The target is the acyl-CoA thioester hydrolase YbgC from Planctomycetota: MDTPKIPDFPHFVHETITRWSDEDRQGVLNNAVYMTLFEEARLGFSRMTEALEGGNFPFLLAQTNVRFVRPGRGGHSVRVEVSTTEVGRSSFRQAYRVRAENGDVWAEAEAALVCYDPATMETRPIPGDLREALEALMGD

The starting binder is an 89-residue minibinder: SEEEKERKIRAYKRALLITKISMRAPNPANLRAALLLIKSILEKNGLPVEEIEKMLEEVDKGELDKEEVLEIKEELKEYLSEKLEEVEQ

Two binder helices cover a site made up of the target's stretch from Phe9 to Glu15, the region around Met48 and Glu50, and the helix carrying Glu132 to Leu137. Every structure and outcome here is a model's prediction, plausible but untested by experiment. Each trial mutates the best binder so far, called the parent.

Q: The binder's Leu17, in helix 1, rests on the target's Glu132 and Ala136, and its Ala33, in helix 2, on Pro10. If leucine 17 to asparagine and alanine 33 to leucine were the only differences from the parent, would binding remain the same?

A: Yes, predicted binding is about the same, and the parent stays. The binder sits differently, however, with Asn17 only grazing the target's Ala51 and Leu33 reaching Phe12, Phe45, Met48 and Leu137. The new hydrophobic packing may offset what is lost.

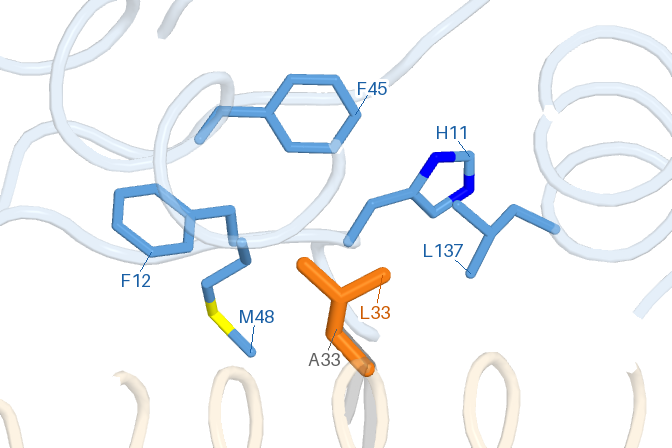
Alanine 33 to leucine near the target's Phe12, Phe45, Met48 and Leu137, with the parent laid onto the new pose (old side chain gray, new orange, target blue). Dashes in these pictures mark polar contacts in a single prediction; some don't hold up in repeat predictions, and the text doesn't count them.

Q: The binder's Arg24, in helix 1, forms a salt bridge with the target's Glu50 and packs against Met48, hydrogen-bonding to its backbone. Ser40, in helix 2, just brushes Phe9. Are arginine 24 to tyrosine and serine 40 to tryptophan deleterious to binding?

A: Yes, the pair is predicted to be severely deleterious, and the model cannot place the binder reliably. Tyrosine cannot form the salt bridge, and tryptophan may be too bulky, so either could be responsible.

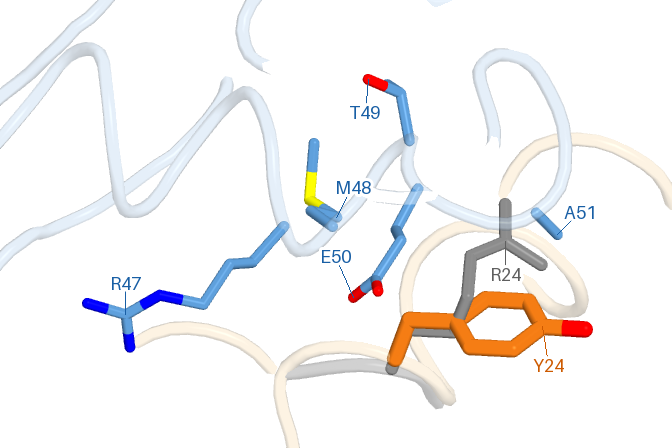
Arginine 24 to tyrosine beside the target's Met48 and Glu50.

Q: In helix 1, the binder's Arg14 touches the target's Ala136 and Gly139 and hydrogen-bonds to the Ala136 backbone, while Ser22 skims Met48. What do arginine 14 to histidine and serine 22 to valine do to affinity?

A: Nothing meaningful; predicted affinity holds steady, and the parent stays. His14 reproduces the arginine's contacts and Val22 still only skims Met48, which probably explains the tie, although the binder's Ile18 loses touch with Leu137.

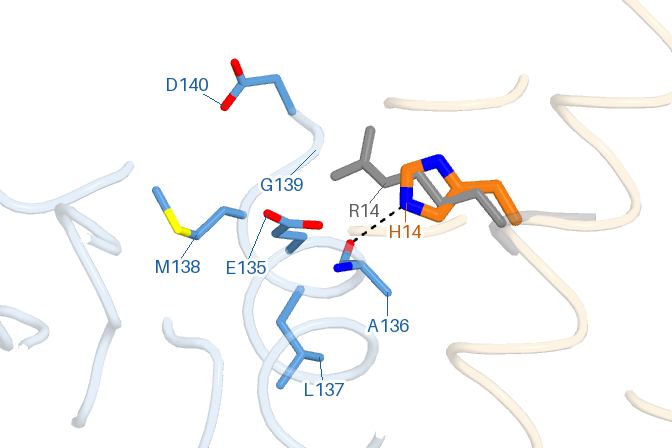
Arginine 14 to histidine near the target's Ala136 and Gly139.

Q: The binder's Ser22 lies just within reach of the target's Met48, and Leu36, in helix 2, leans on Phe9. With serine 22 to isoleucine and leucine 36 to asparagine, would binding remain the same?

A: Yes, modelled binding hardly moves, and neither mutation is kept. Both new residues make the old contacts. The binder's Pro26 replaces Ala25 against the target's Phe12, and Arg24 loses its hydrogen bond to Met48, apparently at little net cost.

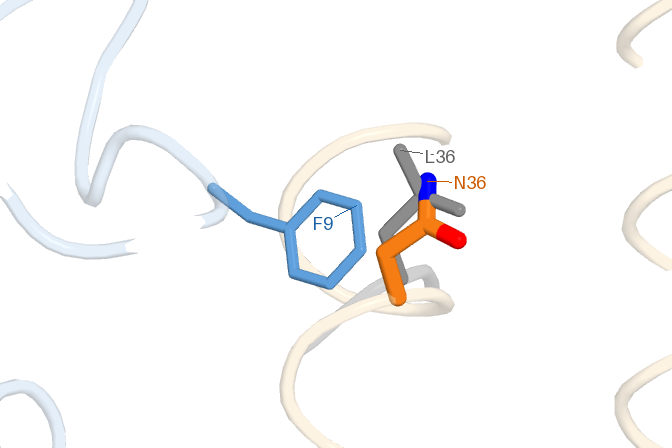
Leucine 36 to asparagine beside the target's Phe9.

Q: The binder's Leu17 sits against the target's Glu132 and Ala136, and Ala29, early in helix 2, against Val13 and Glu15. Are leucine 17 to histidine and alanine 29 to arginine deleterious?

A: Yes, predicted binding falls sharply. The binder shifts, putting His17 against the target's Glu50 and Arg29 against Phe9, Pro10 and Val13. The original arrangement may not accommodate one of these side chains.

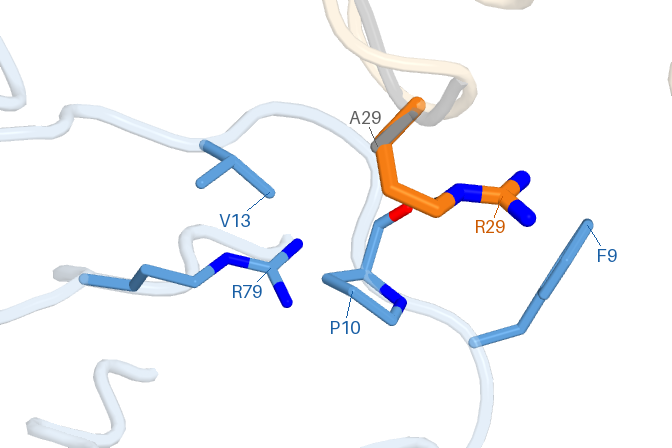
Alanine 29 to arginine near the target's Phe9, Pro10, Val13 and Arg79, with the parent laid onto the new pose.

Q: The binder's Ala29 meets the target's Val13 and Glu15, and Leu36 meets Phe9. What do alanine 29 to leucine and leucine 36 to serine do to affinity?

A: Computed affinity is essentially unchanged, so the parent stays. Leu29 keeps both neighbours and extends to the target's Arg79, and even the small Ser36 touches Phe9. Both positions may be tolerant, or a gain at one may hide a loss at the other.

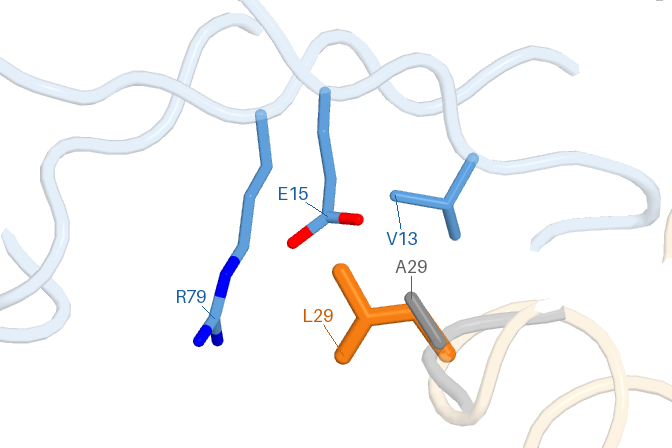
Alanine 29 to leucine among the target's Val13, Glu15 and Arg79.

Q: The binder's Arg14 hydrogen-bonds to the backbone of the target's Ala136. Asn30, in helix 2, does the same at Val13 while packing against Phe12 and Val13. With arginine 14 to leucine and asparagine 30 to methionine, would binding remain the same?

A: No, it is predicted to decrease greatly, and no dependable binding position emerges. Neither new side chain can donate a hydrogen bond, which may leave target backbone groups without a partner.

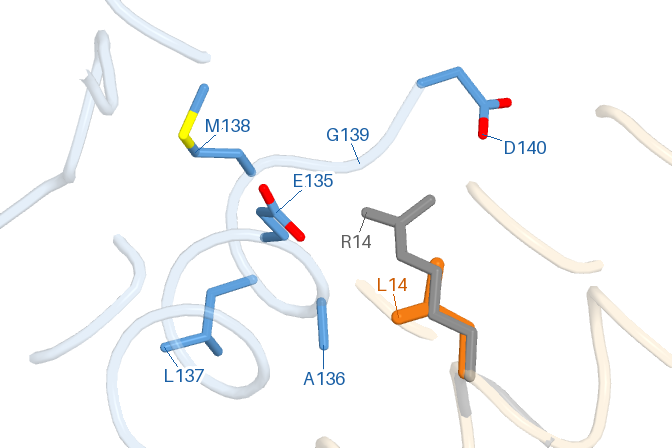
Arginine 14 to leucine near the target's Ala136 and Gly139, with the variant laid onto the parent's pose.

Q: Starting from those same backbone hydrogen bonds to the target's Ala136 and Val13, are arginine 14 to lysine and asparagine 30 to glutamine deleterious?

A: Yes, predicted binding is weaker. The binder's Lys14 keeps its packing but bonds to the backbone of the target's Asp140 instead. Gln30 bonds to the backbones of His11 and Val13 and lies against Phe12 and Met48, while the binder's Leu37 gains Phe9. These contacts do not explain the loss, though glutamine's extra length may fit less well.

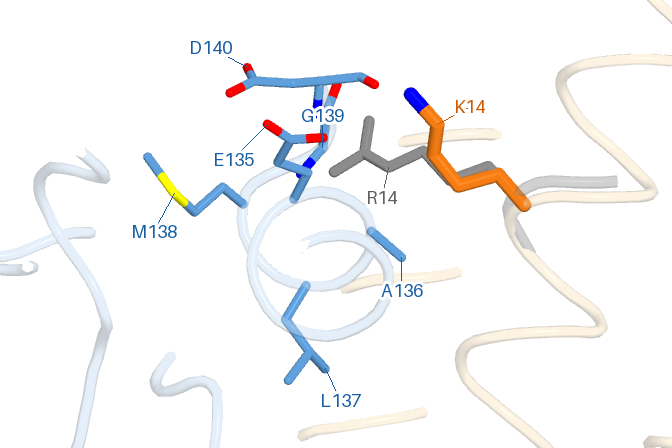
Arginine 14 to lysine beside the target's Ala136, Gly139 and Asp140.

Q: The binder's Asn30 ties helix 2 to the backbone of the target's Val13, and Leu36 rests on Phe9. What do asparagine 30 to valine and leucine 36 to methionine do to affinity?

A: They lower predicted affinity drastically, leaving the binder's placement uncertain. Valine is the likelier cause, since it cannot replace the amide's hydrogen bond and position 36 has already accepted less conservative mutations.

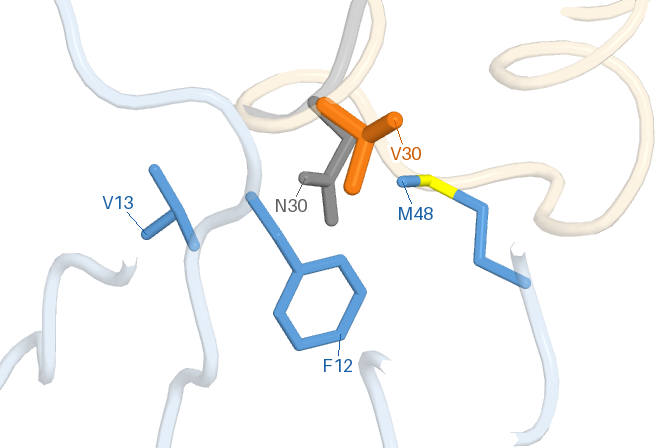
Asparagine 30 to valine near the target's Phe12, Val13 and Met48, with the variant laid onto the parent's pose.

Q: The binder's Arg32, in helix 2, has no lasting contact with the target, and Leu36 touches Phe9. With arginine 32 to glutamate and leucine 36 to tyrosine, would binding remain the same?

A: No, it is predicted to increase, and this design becomes the parent. Glu32 forms a salt bridge with the target's Arg79, plausibly replacing repulsion with attraction. Tyr36 offers Phe9 an aromatic partner. Either or both may contribute.

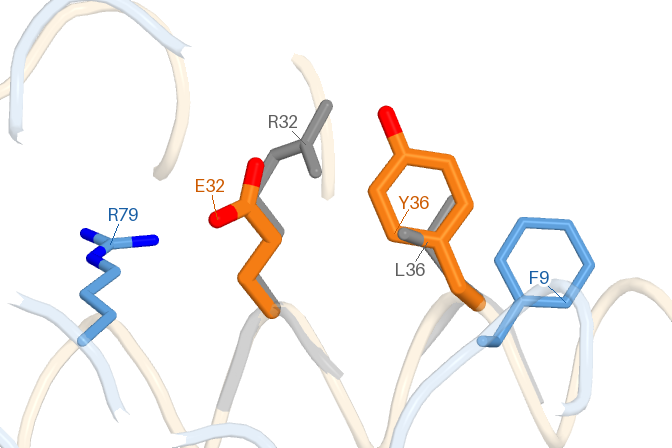
Arginine 32 to glutamate and leucine 36 to tyrosine, with the target's Arg79 and Phe9.

Q: In the new parent, Leu17 still touches the target's Glu132 and Ala136, and Asn30 still bonds to the Val13 backbone. Are leucine 17 to valine and asparagine 30 to aspartate deleterious?

A: Yes, heavily so in the model, which finds no convincing complex. Aspartate has asparagine's shape but swaps a hydrogen-bond donor for a negative charge, probably a poor match for this backbone. The shorter valine, less suited to a helix, could add to the loss.

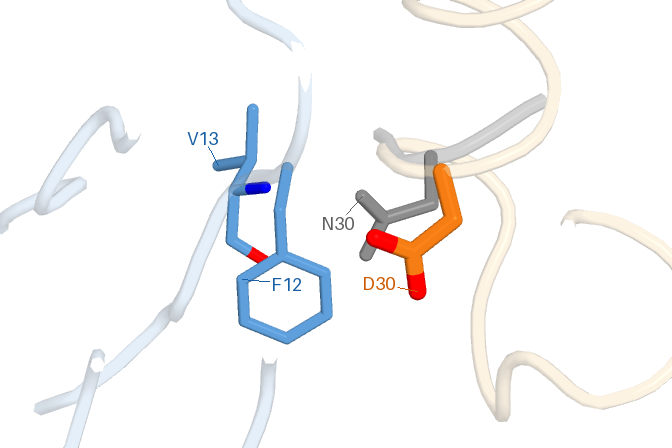
Asparagine 30 to aspartate beside the target's Phe12 and Val13.

Q: The binder's Arg14 contacts the target's Ala136 and Gly139, and Ser40 is at the fringe of Phe9. What do arginine 14 to leucine and serine 40 to tyrosine do to affinity?

A: They lower predicted affinity steeply, and the binder cannot be placed with confidence. A large ring at position 40 may crowd the interface, but Leu14 has also appeared in an earlier loss, so the cause is unresolved.

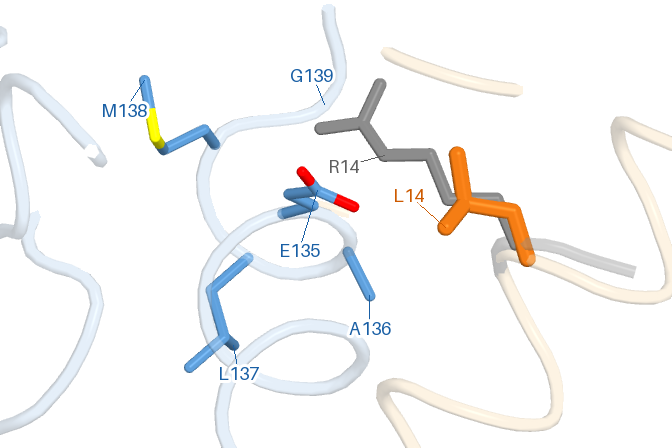
Arginine 14 to leucine near the target's Ala136 and Gly139.

Q: The binder's Leu17 spans the target's Glu132 and Ala136, while Asn30 holds Phe12 and Val13. With leucine 17 to glutamine and asparagine 30 to glutamine, would binding remain the same?

A: No, it is expected to decrease. Gln17 keeps only Ala136. Gln30 touches Phe12 and Met48 but makes no backbone hydrogen bond this time, and the binder's Ala25 leaves Phe12. This second loss with Gln30 suggests that the amide's reach matters.

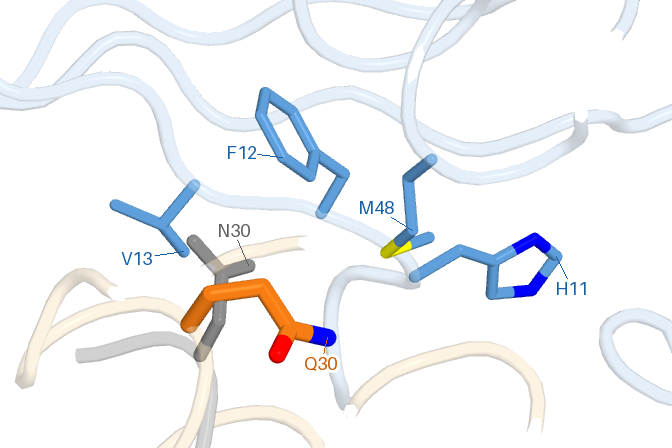
Asparagine 30 to glutamine near the target's Phe12, Val13 and Met48.

Q: In helix 1, the binder's Ile21 nestles against the target's Met48 and Ala133, and Ser22 grazes Met48. Are isoleucine 21 to lysine and serine 22 to histidine deleterious?

A: Yes, the predicted loss is large. Lys21 abandons the hydrophobic contacts for a salt bridge with the target's Glu50, and the binder's Arg24 loses its own bridge there. His22 packs against Met48 and bonds to the His11 backbone. Most likely, good packing is sacrificed merely to exchange one salt bridge for another.

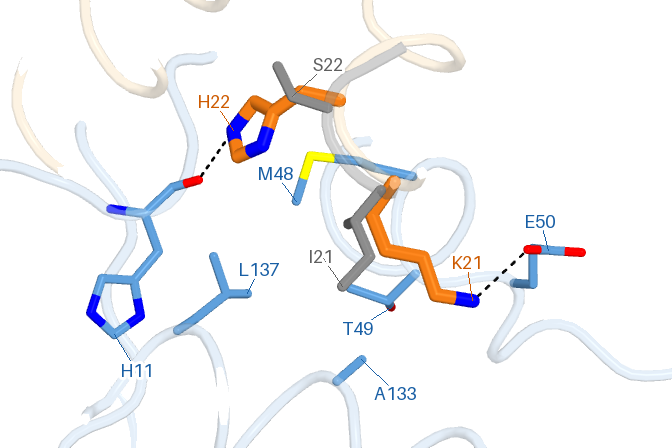
Isoleucine 21 to lysine and serine 22 to histidine near the target's His11, Met48, Glu50 and Ala133.

Q: The binder's Arg24 lies along the target's Met48 and pairs with Glu50, and Ala29 touches Val13 and Glu15. What do arginine 24 to histidine and alanine 29 to phenylalanine do to affinity?

A: They lower computed affinity greatly. His24 keeps the packing, but the salt bridge becomes a simple hydrogen bond to Glu50. Phe29 adds the target's Arg79, as leucine did. The lost charge is a plausible cause, though the ring's bulk may also matter.

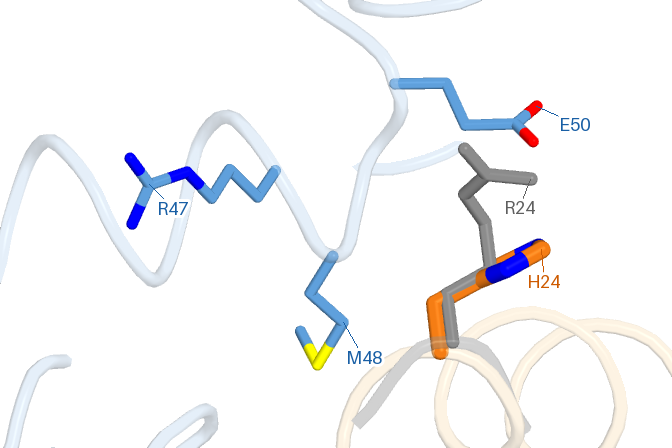
Arginine 24 to histidine beside the target's Met48 and Glu50.

Q: The binder's Arg14 touches the target's Gly139 and bonds to the Ala136 backbone, and Tyr36 rests on Phe9. With arginine 14 to proline and tyrosine 36 to phenylalanine, would binding remain the same?

A: Yes, it is predicted to stay about level, and the parent is retained. Pro14 only packs against Ala136, the binder's Ile41 picks up Gly139, and Phe36 keeps Phe9. Neither the hydrogen bond at 14 nor the tyrosine hydroxyl seems essential, so a lost bond alone is unlikely to explain the Leu14 results.

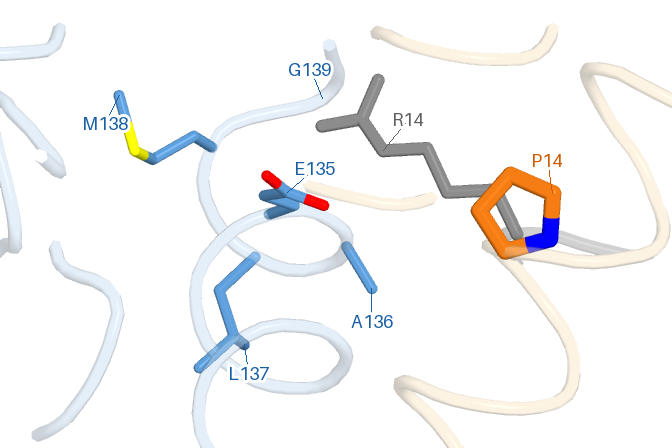
Arginine 14 to proline near the target's Ala136 and Gly139.

Q: The binder's Leu17 lies against the target's Glu132 and Ala136, and Ala33 now scarcely reaches Pro10 and Val13. Are leucine 17 to lysine and alanine 33 to valine deleterious?

A: No, they are predicted to be advantageous, and both are kept. Lys17 still packs against Ala136 and adds a salt bridge with Glu132. Val33 fits against Pro10, His11 and Val13, while the binder's Arg14 lets go of Gly139. Charge pairing and fuller packing may both help, though their shares cannot be separated.

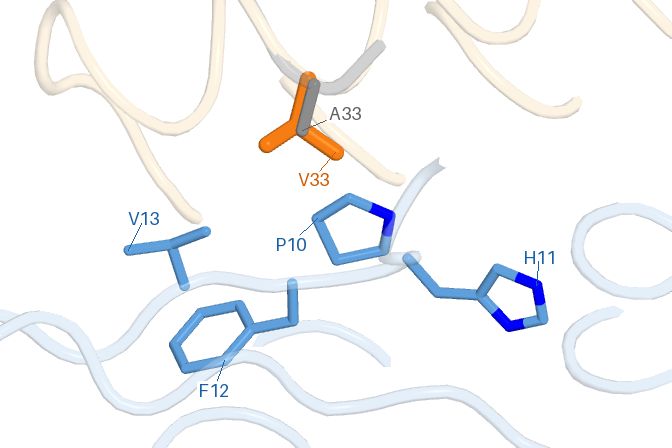
Alanine 33 to valine against the target's Pro10, His11 and Val13.

The best design overall carries Lys17, Glu32, Val33 and Tyr36: SEEEKERKIRAYKRALKITKISMRAPNPANLEVALYLIKSILEKNGLPVEEIEKMLEEVDKGELDKEEVLEIKEELKEYLSEKLEEVEQ

It is predicted to bind better than the starting design, with a confidently modelled interface.

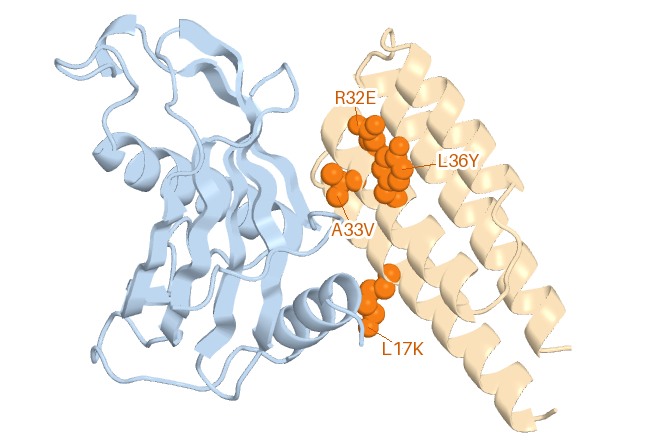
The whole final complex, target pale blue and binder pale orange, with side chains that differ from the start as orange spheres.

Q: What does this target want from a binder?

A: The predictions favor a hydrophobic centre edged with complementary charges, though paired mutations make each assignment an inference. The binder's Ile18, Ile21 and Ala25 cover the target's Ala136, Leu137, Ala133, Met48 and Phe12, and Val33 fills in beside Pro10 and Val13. Around them, the binder's Lys17, Arg24 and Glu32 pair with the target's Glu132, Glu50 and Arg79. Binder position 30 favors asparagine, bonded to the Val13 backbone, as every design replacing it fares worse. An aromatic residue at 36 suits the target's Phe9, although that position is fairly forgiving.

The predictions argue against replacing Asn30, removing the charge at 24, or putting lysine at 21. Large rings at 29 or 40, arginine at 29 and leucine at 14 also deserve caution, though each appears only alongside another suspect mutation.